# Fitting a nanobody to Pseudomonas filamentous hemagglutinin

A surface that mixes methionines, leucines and aromatic rings with arginines and small polar groups poses an awkward problem. Covering its hydrocarbon is favorable, but every polar group stripped of water needs a new partner. This site on filamentous hemagglutinin from Pseudomonas presented such a mixture to a nanobody.

The target sequence: MVGGLVGNLASGRVDTSHAKGSVSGGQSSRVGGLVGMNAGQISTSSAFATVKGGYYASLGGLVGMNTSSVLLSSASGKVNFSPAYGQLYGGLIGVNFGQQYLNSVSGAALDVPMIGRNLRF

The starting nanobody: EVQLLESGGGEVQPGGSLRLSCAASGFTFSDNLMSWYRQAPGKQREWVSTIFPDGDTFYAESVKGRFTISRDNAKNTLYLQMSSLRAEDTAVYYCAKLRDGYYGSDSLDRQLYWGQGTLVTVKP

This is the structural model for those sequences.
Amino acid sequence: MVGGLVGNLASGRVDTSHAKGSVSGGQSSRVGGLVGMNAGQISTSSAFATVKGGYYASLGGLVGMNTSSVLLSSASGKVNFSPAYGQLYGGLIGVNFGQQYLNSVSGAALDVPMIGRNLRF
Amino acid sequence: EVQLLESGGGEVQPGGSLRLSCAASGFTFSDNLMSWYRQAPGKQREWVSTIFPDGDTFYAESVKGRFTISRDNAKNTLYLQMSSLRAEDTAVYYCAKLRDGYYGSDSLDRQLYWGQGTLVTVKP
């Protein structure tokens, strides 16, 4: 789990936070421009980061994988996916099991769908 | 070709335990994240737990501390150990595997392979 600010937000909150630069993970990693794996609360935050990973990685411009909540947040960085690697990728969230509301993508993050795999009803 | 077969459901008293199994075939089990979902009568299907190929596990808030997901890659089998069961855990439990390809905002039925489910009933 790799993030520009936090690799694994297992609980608690990230509010009004910004990350930029680049974030890289290995095989089967969860890579986000801000947070790699979110099981806490993210709000009013943004990422302008290039993300990449290895085989079977989950890549998000903001969050690699979300199981809790992401609110009023945005991503504008490039998601550097590799077509042959079996990756899951989205401009905001790579793999989503949790809630997400009022989020946005812009810039290079528009090159892929906002949420790679939305696995929540 | 993908086949998922859940088993281990049944009736239990509140506070009881059950272990669900999912026999998987038709894909490289060890390379895939695997999930459990459940559907209570009259409700939408909901996510319960996911295990990644690297062994990392994740749980919905409603089941944390009570359910444990695990896998046996040599037997191509996914497990869900349920304990401290409550009436609200009554549901059909489904094993799930991501379909290959990219589906973005498609419905879950188009993004996932599902098993037929196994019924868990926790008596009132």
């Amino acid at each position: 789990m790799v993030g520009g600010l936090v690799g694994n937000l297992a609980s608690g909150r990230v509010d009004t936070s910004h990350a930029k630069g680049s974030v890289s993970g290995g095989q089967s990693s969860r890579v986000g421009g801000l947070v790699g794996m979110n099981a806490g609360q993210i709000s009013t935050s943004s990422a302008f980061a290039t993300v990449k990973g290895g085989y079977y990685a989950s890549l998000g411009g903001l969050v690699g994988m979300n199981t809790s909540s992401v609110l009023l947040s945005s991503a504008s960085g490039k998601v550097n996916f590799s077509p042959a690697y079996g990756q899951l990728y989205g401009g905001l969230i790579g793999v989503n099991f949790g809630q997400q509301y009022l989020n946005s993508v812009s810039g290079a993050a528009l090159d892929v769908p906002m949420i790679g795999r939305n696995l929540r009803f | 070709e993908v086949q998922l077969l859940e088993s281990g459901g049944g009736e239990v008293q509140p506070g009881g335990s059950l272990r669900l199994s999912c026999a998987a075939s038709g894909f490289t089990f060890s390379d895939n994240l695997m999930s459990w979902y459940r559907q209570a009568p009259g409700k939408q299907r909901e996510w319960v737990s996911t295990i990644f190929p690297d062994g990392d596990t994740f749980y919905a808030e409603s089941v944390k501390g009570r359910f444990t997901i695990s896998r046996d890659n040599a037997k191509n089998t996914l497990y869900l150990q349920m304990s401290s069961l409550r009436a609200e855990d009554t549901a059909v439990y489904y094993c799930a595997k991501l379909r290959d390809g990219y589906y973005g905002s498609d419905s879950l039925d188009r993004q996932l392979y599902w098993g037929q489910g196994t019924l868990v009933t926790v008596k009132p």

All the complexes were modelled, so every binding outcome is a prediction rather than a measurement. Numbering runs sequentially along each chain, not by an antibody scheme. Each variant carried one or more swaps in the nanobody and was compared with the baseline, the best design up to that point.

## The CDR2 and CDR3 loops

The first variant combined T50N in CDR2 with L98V and Y102F in CDR3, and it ranked lower than the start. The swaps added an amide, shortened an aliphatic side chain and removed a ring hydroxyl. Neither design settled into a reliable pose, so contacts could not explain the loss.

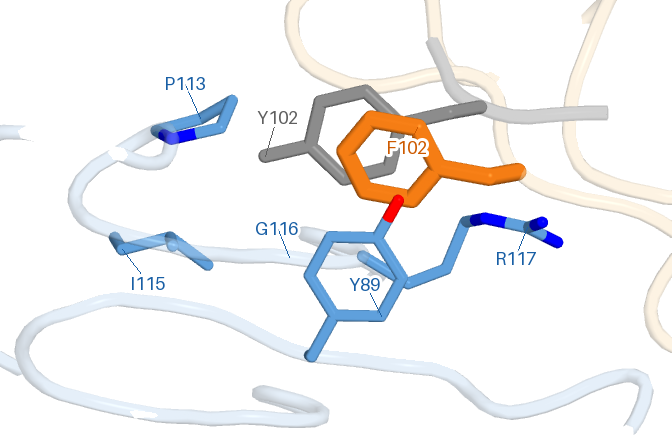
The Y102F swap near target Tyr89, Pro113 and Arg117, with the old side chain gray, the new one orange and target residues blue. In every panel, a dashed line is a polar contact in that particular model; only those that persist from model to model count as bonds in the text.

P53V in CDR2 with Q111S in CDR3 gave a poorer predicted binder. Valine released proline's backbone constraint and serine had less reach than glutamine, but the nanobody's placement remained too uncertain to blame either.

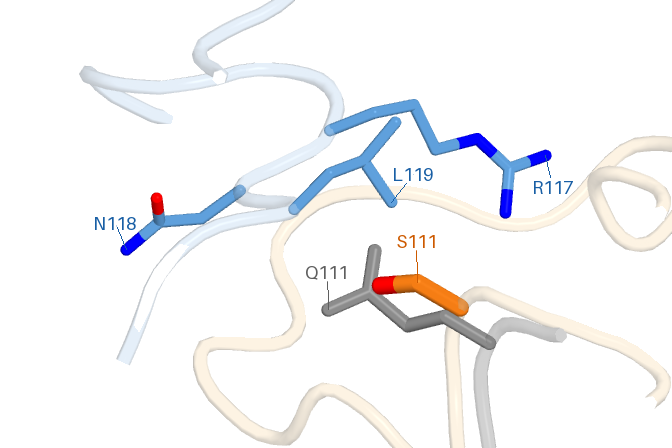
The Q111S swap beside target Arg117, Asn118 and Leu119.

Pairing D54E in CDR2 with L108Y in CDR3 also came out behind in the prediction. An acid grew by one methylene and a leucine became aromatic, again without a dependable complex to interpret.

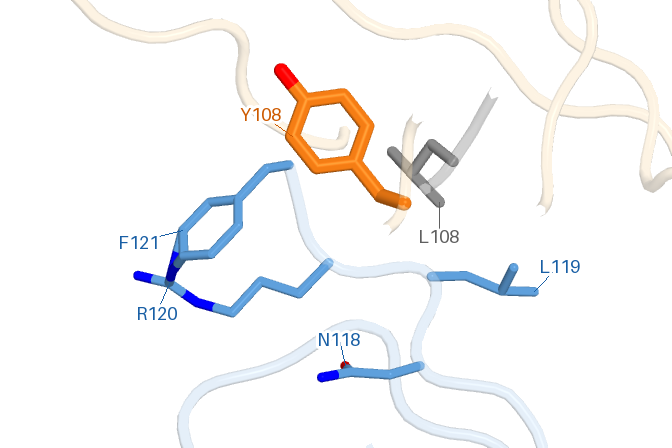
The L108Y swap with target residues Asn118 through Phe121.

Y103Q and Q111W, both in CDR3, were together predicted to be harmful. They removed an aromatic ring from one part of the loop and added one further along, leaving the binding mode unresolved.

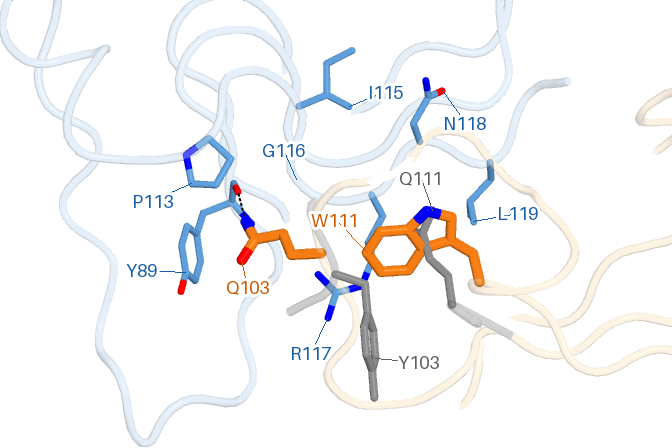
The Y103Q and Q111W swaps among target Tyr89, Pro113, Arg117 and Leu119.

F58P, alone in CDR2, ranked about level with the start. The model now placed the binder's Pro58 against target Met37 and Thr67, plausible partners for a compact nonpolar ring. A definable position brought no clear advantage, however, and the start remained the baseline.

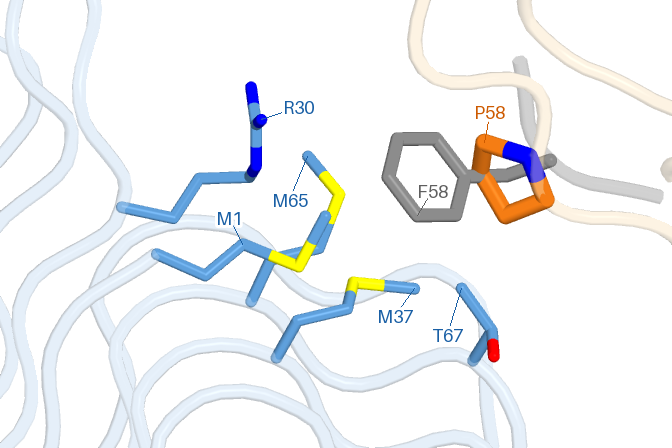
The F58P swap near target Met37, Met65 and Thr67.

With G101L and Y102P in CDR3, the modelled interface improved, and this variant became the baseline. The nanobody now had a defined pose, yet its Leu101 only grazed target Arg117 and its Pro102 held no consistent contact. Losing a glycine and gaining a proline both restrict a backbone, so the pair may have worked by shaping the loop. Their contributions could not be separated.

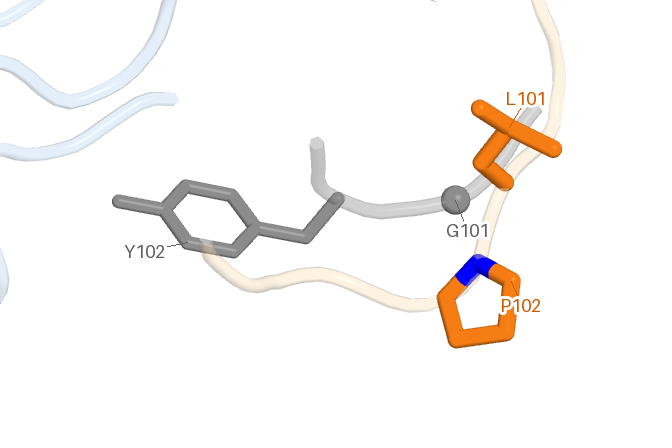
The G101L and Y102P swaps, with the old binder superimposed on the new pose and no target residue near enough to draw.

## The target surface from Arg30 to Phe97 and Leu119

S35D in CDR1 and D56L in CDR2 produced a far poorer predicted binder. In the baseline, binder Ser35 brushed target Phe97, while binder Asp56 lay against target Arg30 and formed a salt bridge with it. After the swaps, the nanobody could no longer be placed reliably. A carboxylate beside a nonpolar ring could have been costly, as could the change at the salt bridge, and this variant did not distinguish them.

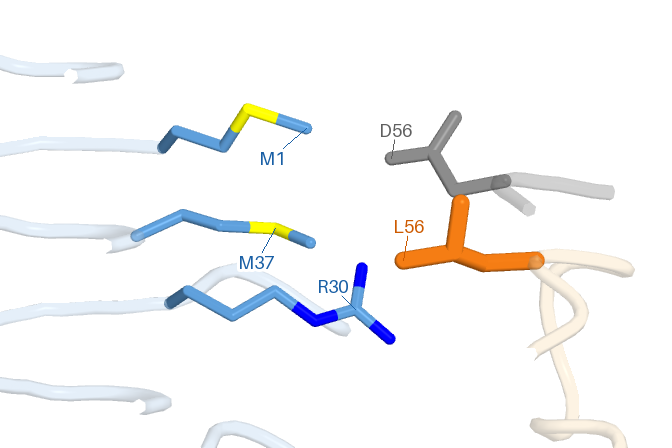
The D56L swap beside target Met1, Arg30 and Met37.

The next variant changed all three loops, with L33W, F52L and D100L, and came out ahead in the prediction. In CDR1, Leu33 had lacked a steady partner, whereas Trp33 spread across target Met65, Leu88, Val95 and Phe97. In CDR2, Phe52 had rested on target Met65, and the smaller Leu52 merely skimmed target Arg30. CDR3 position 100 made no lasting contact in either form.

Nearby, binder Phe58 traded target Met1 for Thr67, and binder Asp56 lost its close packing with target Arg30. A broad indole covering a hydrophobic patch was the most plausible source of the gain, although no variant isolated it. All three swaps were carried forward.

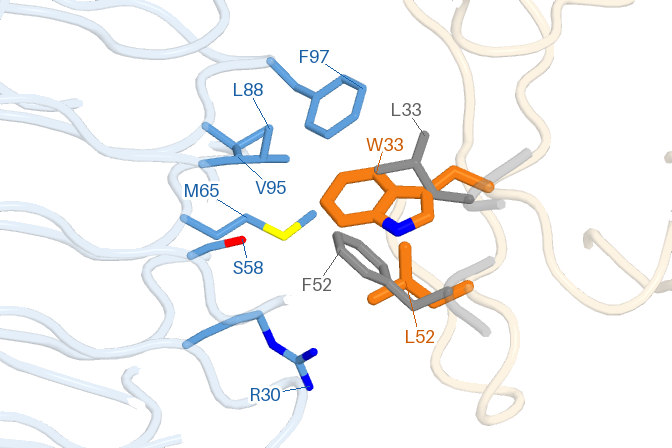
The L33W and F52L swaps with target Arg30, Met65, Leu88, Val95 and Phe97.

After the single CDR3 swap L98D, the modelled interface deteriorated sharply. Binder Leu98 had nestled against target Arg117 and Leu119, and with aspartate there was no trustworthy pose. A nearby arginine might seem to invite an acid, but much of its side chain is hydrocarbon. Together with the target leucine, it probably formed a greasy ledge where a short carboxylate would lose water without compensation. Leu98 stayed.

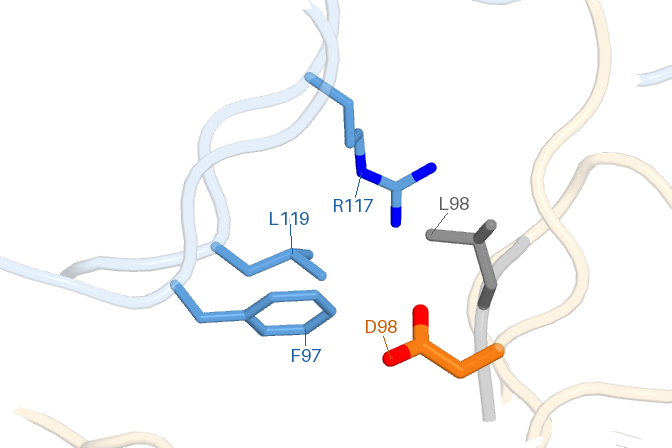
The L98D swap near target Phe97, Arg117 and Leu119.

## CDR2 and the target's Ser28, Arg30 and Met37

F58P came up again on the current baseline, and this time it ranked higher and was kept. Binder Phe58 had touched target Met37, Met65 and Thr67; proline retained Met37 and Thr67. Over in CDR3, the backbone of Leu101 gained a hydrogen bond to target Arg117. Since the swap gave up a local contact, the benefit may have come from how the whole nanobody sat. Its value evidently depended on the surrounding sequence.

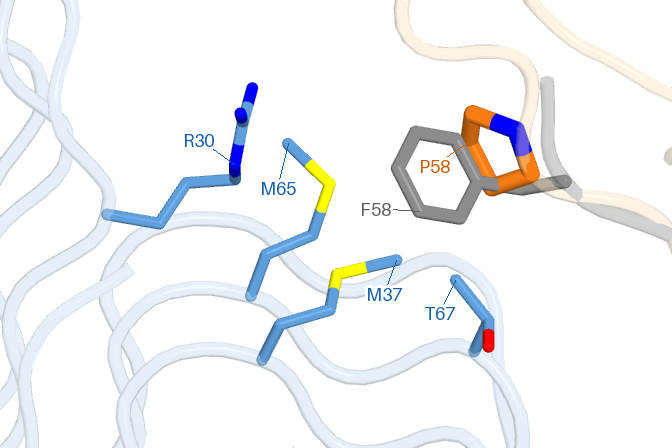
The F58P swap with target Arg30, Met37, Met65 and Thr67.

P53D in CDR2 was predicted to be helpful and joined the baseline. Proline had offered no stable contact, whereas binder Asp53 made a hydrogen bond to target Ser28, whose hydroxyl is a natural donor for a carboxylate. Binder Leu52 also settled onto target Met65. These gains apparently outweighed the loss of binder Trp33's contact with target Phe97 and of the hydrogen bond from binder Arg99's backbone to target Arg117.

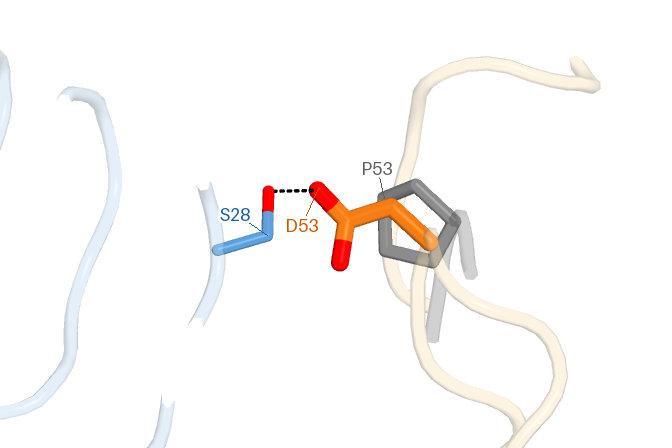
The P53D swap next to target Ser28.

L52Q in CDR2, combined with L108E and Q111R in CDR3, fell far behind in the prediction and was dropped. Binder Leu52 had lain against target Arg30 and Met65. Glutamine kept the methionine contact and hydrogen-bonded to the arginine, but binder Asp53 lost its bond to target Ser28. In CDR3, position 108 had no steady partner before or after, and position 111 shifted its glancing contact from target Arg117 to Asn118 and Leu119. An amide against methionine may have been a poor trade, though either new charge could also have been responsible.

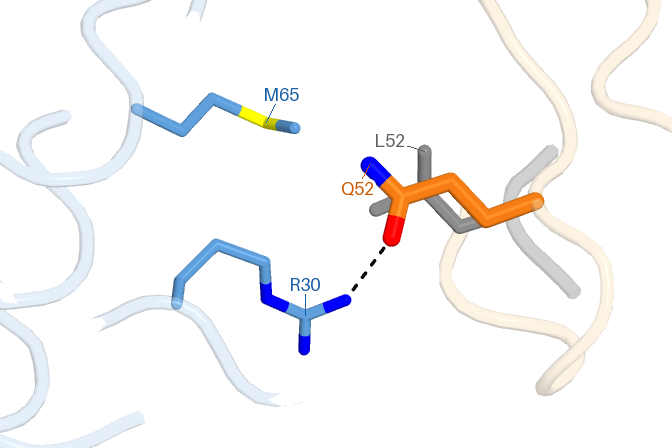
The L52Q swap beside target Arg30 and Met65.

## CDR3 around the target's Tyr89 and Arg117

Y103N left the ranking essentially unchanged. Binder Tyr103 had no persistent contact in the baseline, while asparagine hydrogen-bonded to the backbone of target Tyr89 and lay against that residue and Gly116. Binder Gln111 gained packing and a hydrogen bond with target Arg117, but the bond between binder Asp53 and target Ser28 disappeared. The gains and the loss may have cancelled, and the baseline stood.

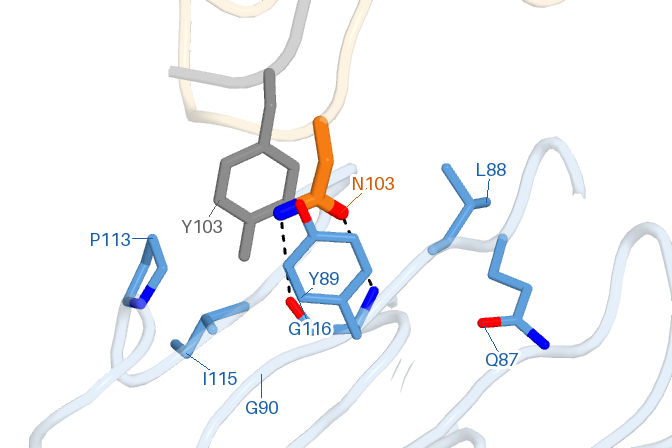
The Y103N swap near target Leu88, Tyr89, Pro113 and Gly116.

Y103I with D109E was predicted to be harmless but no better, and neither swap was kept. Both binder positions acquired contacts they had lacked: Ile103 with target Leu88, Tyr89 and Pro113, and Glu109 with target Phe121. Isoleucine looked well matched to those nonpolar neighbors, so the contacts alone did not explain the tie.

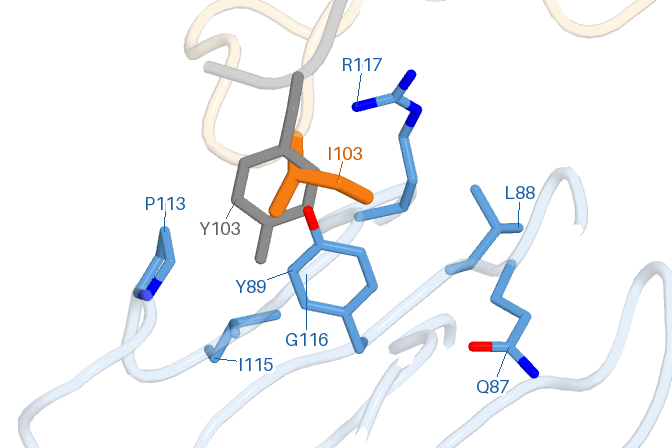
The Y103I swap among target Leu88, Tyr89, Pro113 and Ile115.

The R99P variant came out about even in the prediction. Binder Arg99 had only brushed target Arg117, and proline sat more snugly against it. Removing a positive charge near another might have been expected to help, but no net benefit appeared, and Arg99 remained.

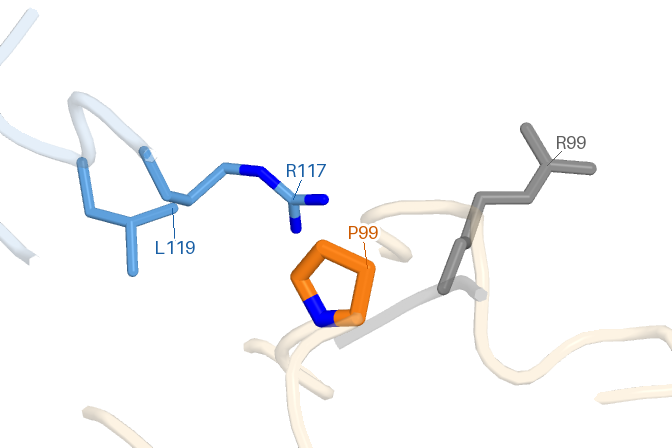
The R99P swap beside target Arg117 and Leu119.

L101W likewise ranked alongside the baseline and was not adopted. Binder Leu101 showed no steady contact in this comparison, whereas tryptophan reached target Tyr56. That residue lay outside the main site, where extra aromatic surface perhaps counted for little.

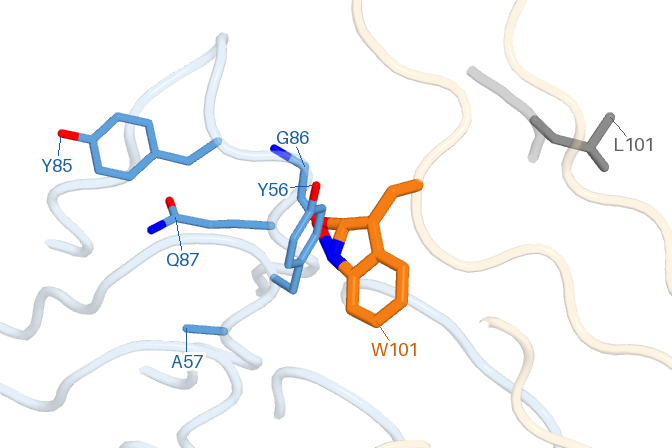
The L101W swap near target Tyr56, Tyr85 and Gln87, with the old binder superimposed on the new pose.

L108Y, now on its own, made no appreciable difference to predicted binding. Neither leucine nor tyrosine engaged the target consistently here, which fitted the neutral result, and the binder kept Leu108.

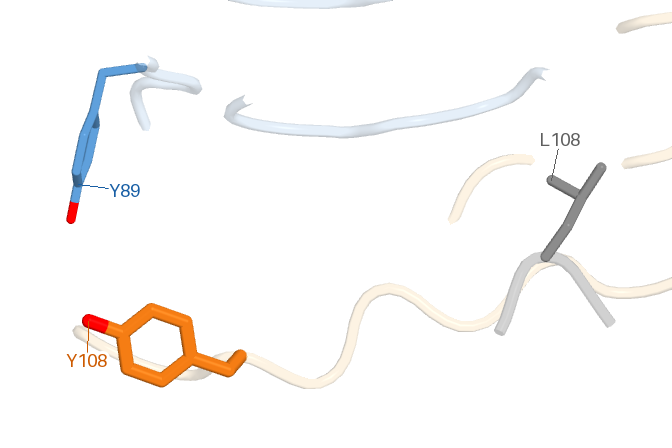
The L108Y swap and target Tyr89, with the old binder overlaid on the new pose.

## CDR1, CDR2 and the target's methionines

N32Q in CDR1 with D56V in CDR2 yielded a better predicted binder, which became the baseline. Binder position 32 had no regular partner with either amide. Binder Asp56 gave up its salt bridge to target Arg30, and valine instead tucked against target Met1 and Met37. Nonpolar packing plausibly repaid the loss, especially as binder Asp54 was paired with that arginine in the resulting model, but a contribution from N32Q could not be excluded. In hindsight, the missing salt bridge alone seemed unlikely to explain the S35D and D56L result; suspicion moved toward Asp35 or leucine's different shape.

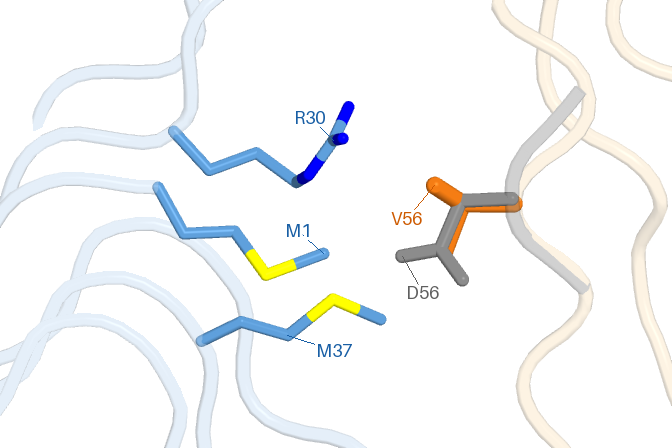
The D56V swap with target Met1, Arg30 and Met37.

## The whole interface

That variant was the best overall, ranking far above the start with a confidently predicted interface. It carried N32Q, L33W, F52L, P53D, D56V, F58P, D100L, G101L and Y102P.

The final nanobody: EVQLLESGGGEVQPGGSLRLSCAASGFTFSDQWMSWYRQAPGKQREWVSTILDDGVTPYAESVKGRFTISRDNAKNTLYLQMSSLRAEDTAVYYCAKLRLLPYGSDSLDRQLYWGQGTLVTVKP

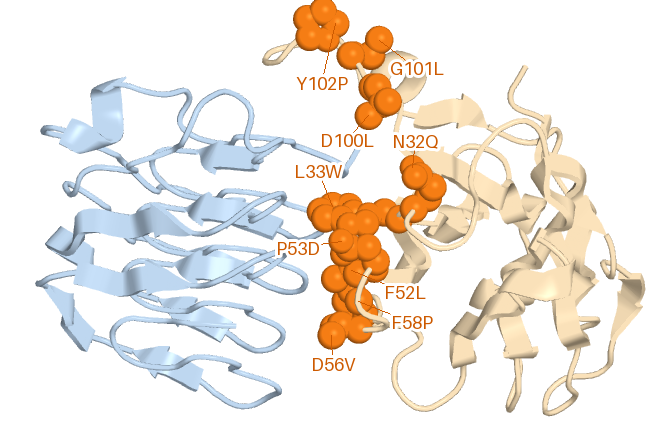
The final complex, with the target pale blue, the binder pale orange and side chains that differ from the start as orange spheres.

The predictions favored a nonpolar center. Binder Trp33 supplied a large aromatic face for target Met65, Leu88 and Val95, the smaller Leu52, Val56 and Pro58 covered the target's methionines, and Leu98 met target Leu119. The unchanged framework took part too, with Trp47 against target Thr67 and Phe97, and Tyr37, Arg45 and Trp114 around target Phe121.

Polar groups were favored where they had specific partners, as binder Asp53 did in target Ser28 and binder Asp54 in target Arg30. CDR3 fared better with the presumably stiffer Leu101 and Pro102 pair. Its Tyr103, Leu108 and Gln111 all touched the target in the final model, although positions 99, 101, 103, 108 and 109 had accepted other side chains without clear gain.

The clearest thing to avoid was an acid at binder position 98. Charge at 35 and a polar residue at 52 were also suspect, though tested only alongside other swaps. Overall, the predictions favored hydrophobic side chains at binder positions 33, 52, 56, 58 and 98, with short acids at 53 and 54, where the target offered hydrogen-bond donors to meet them.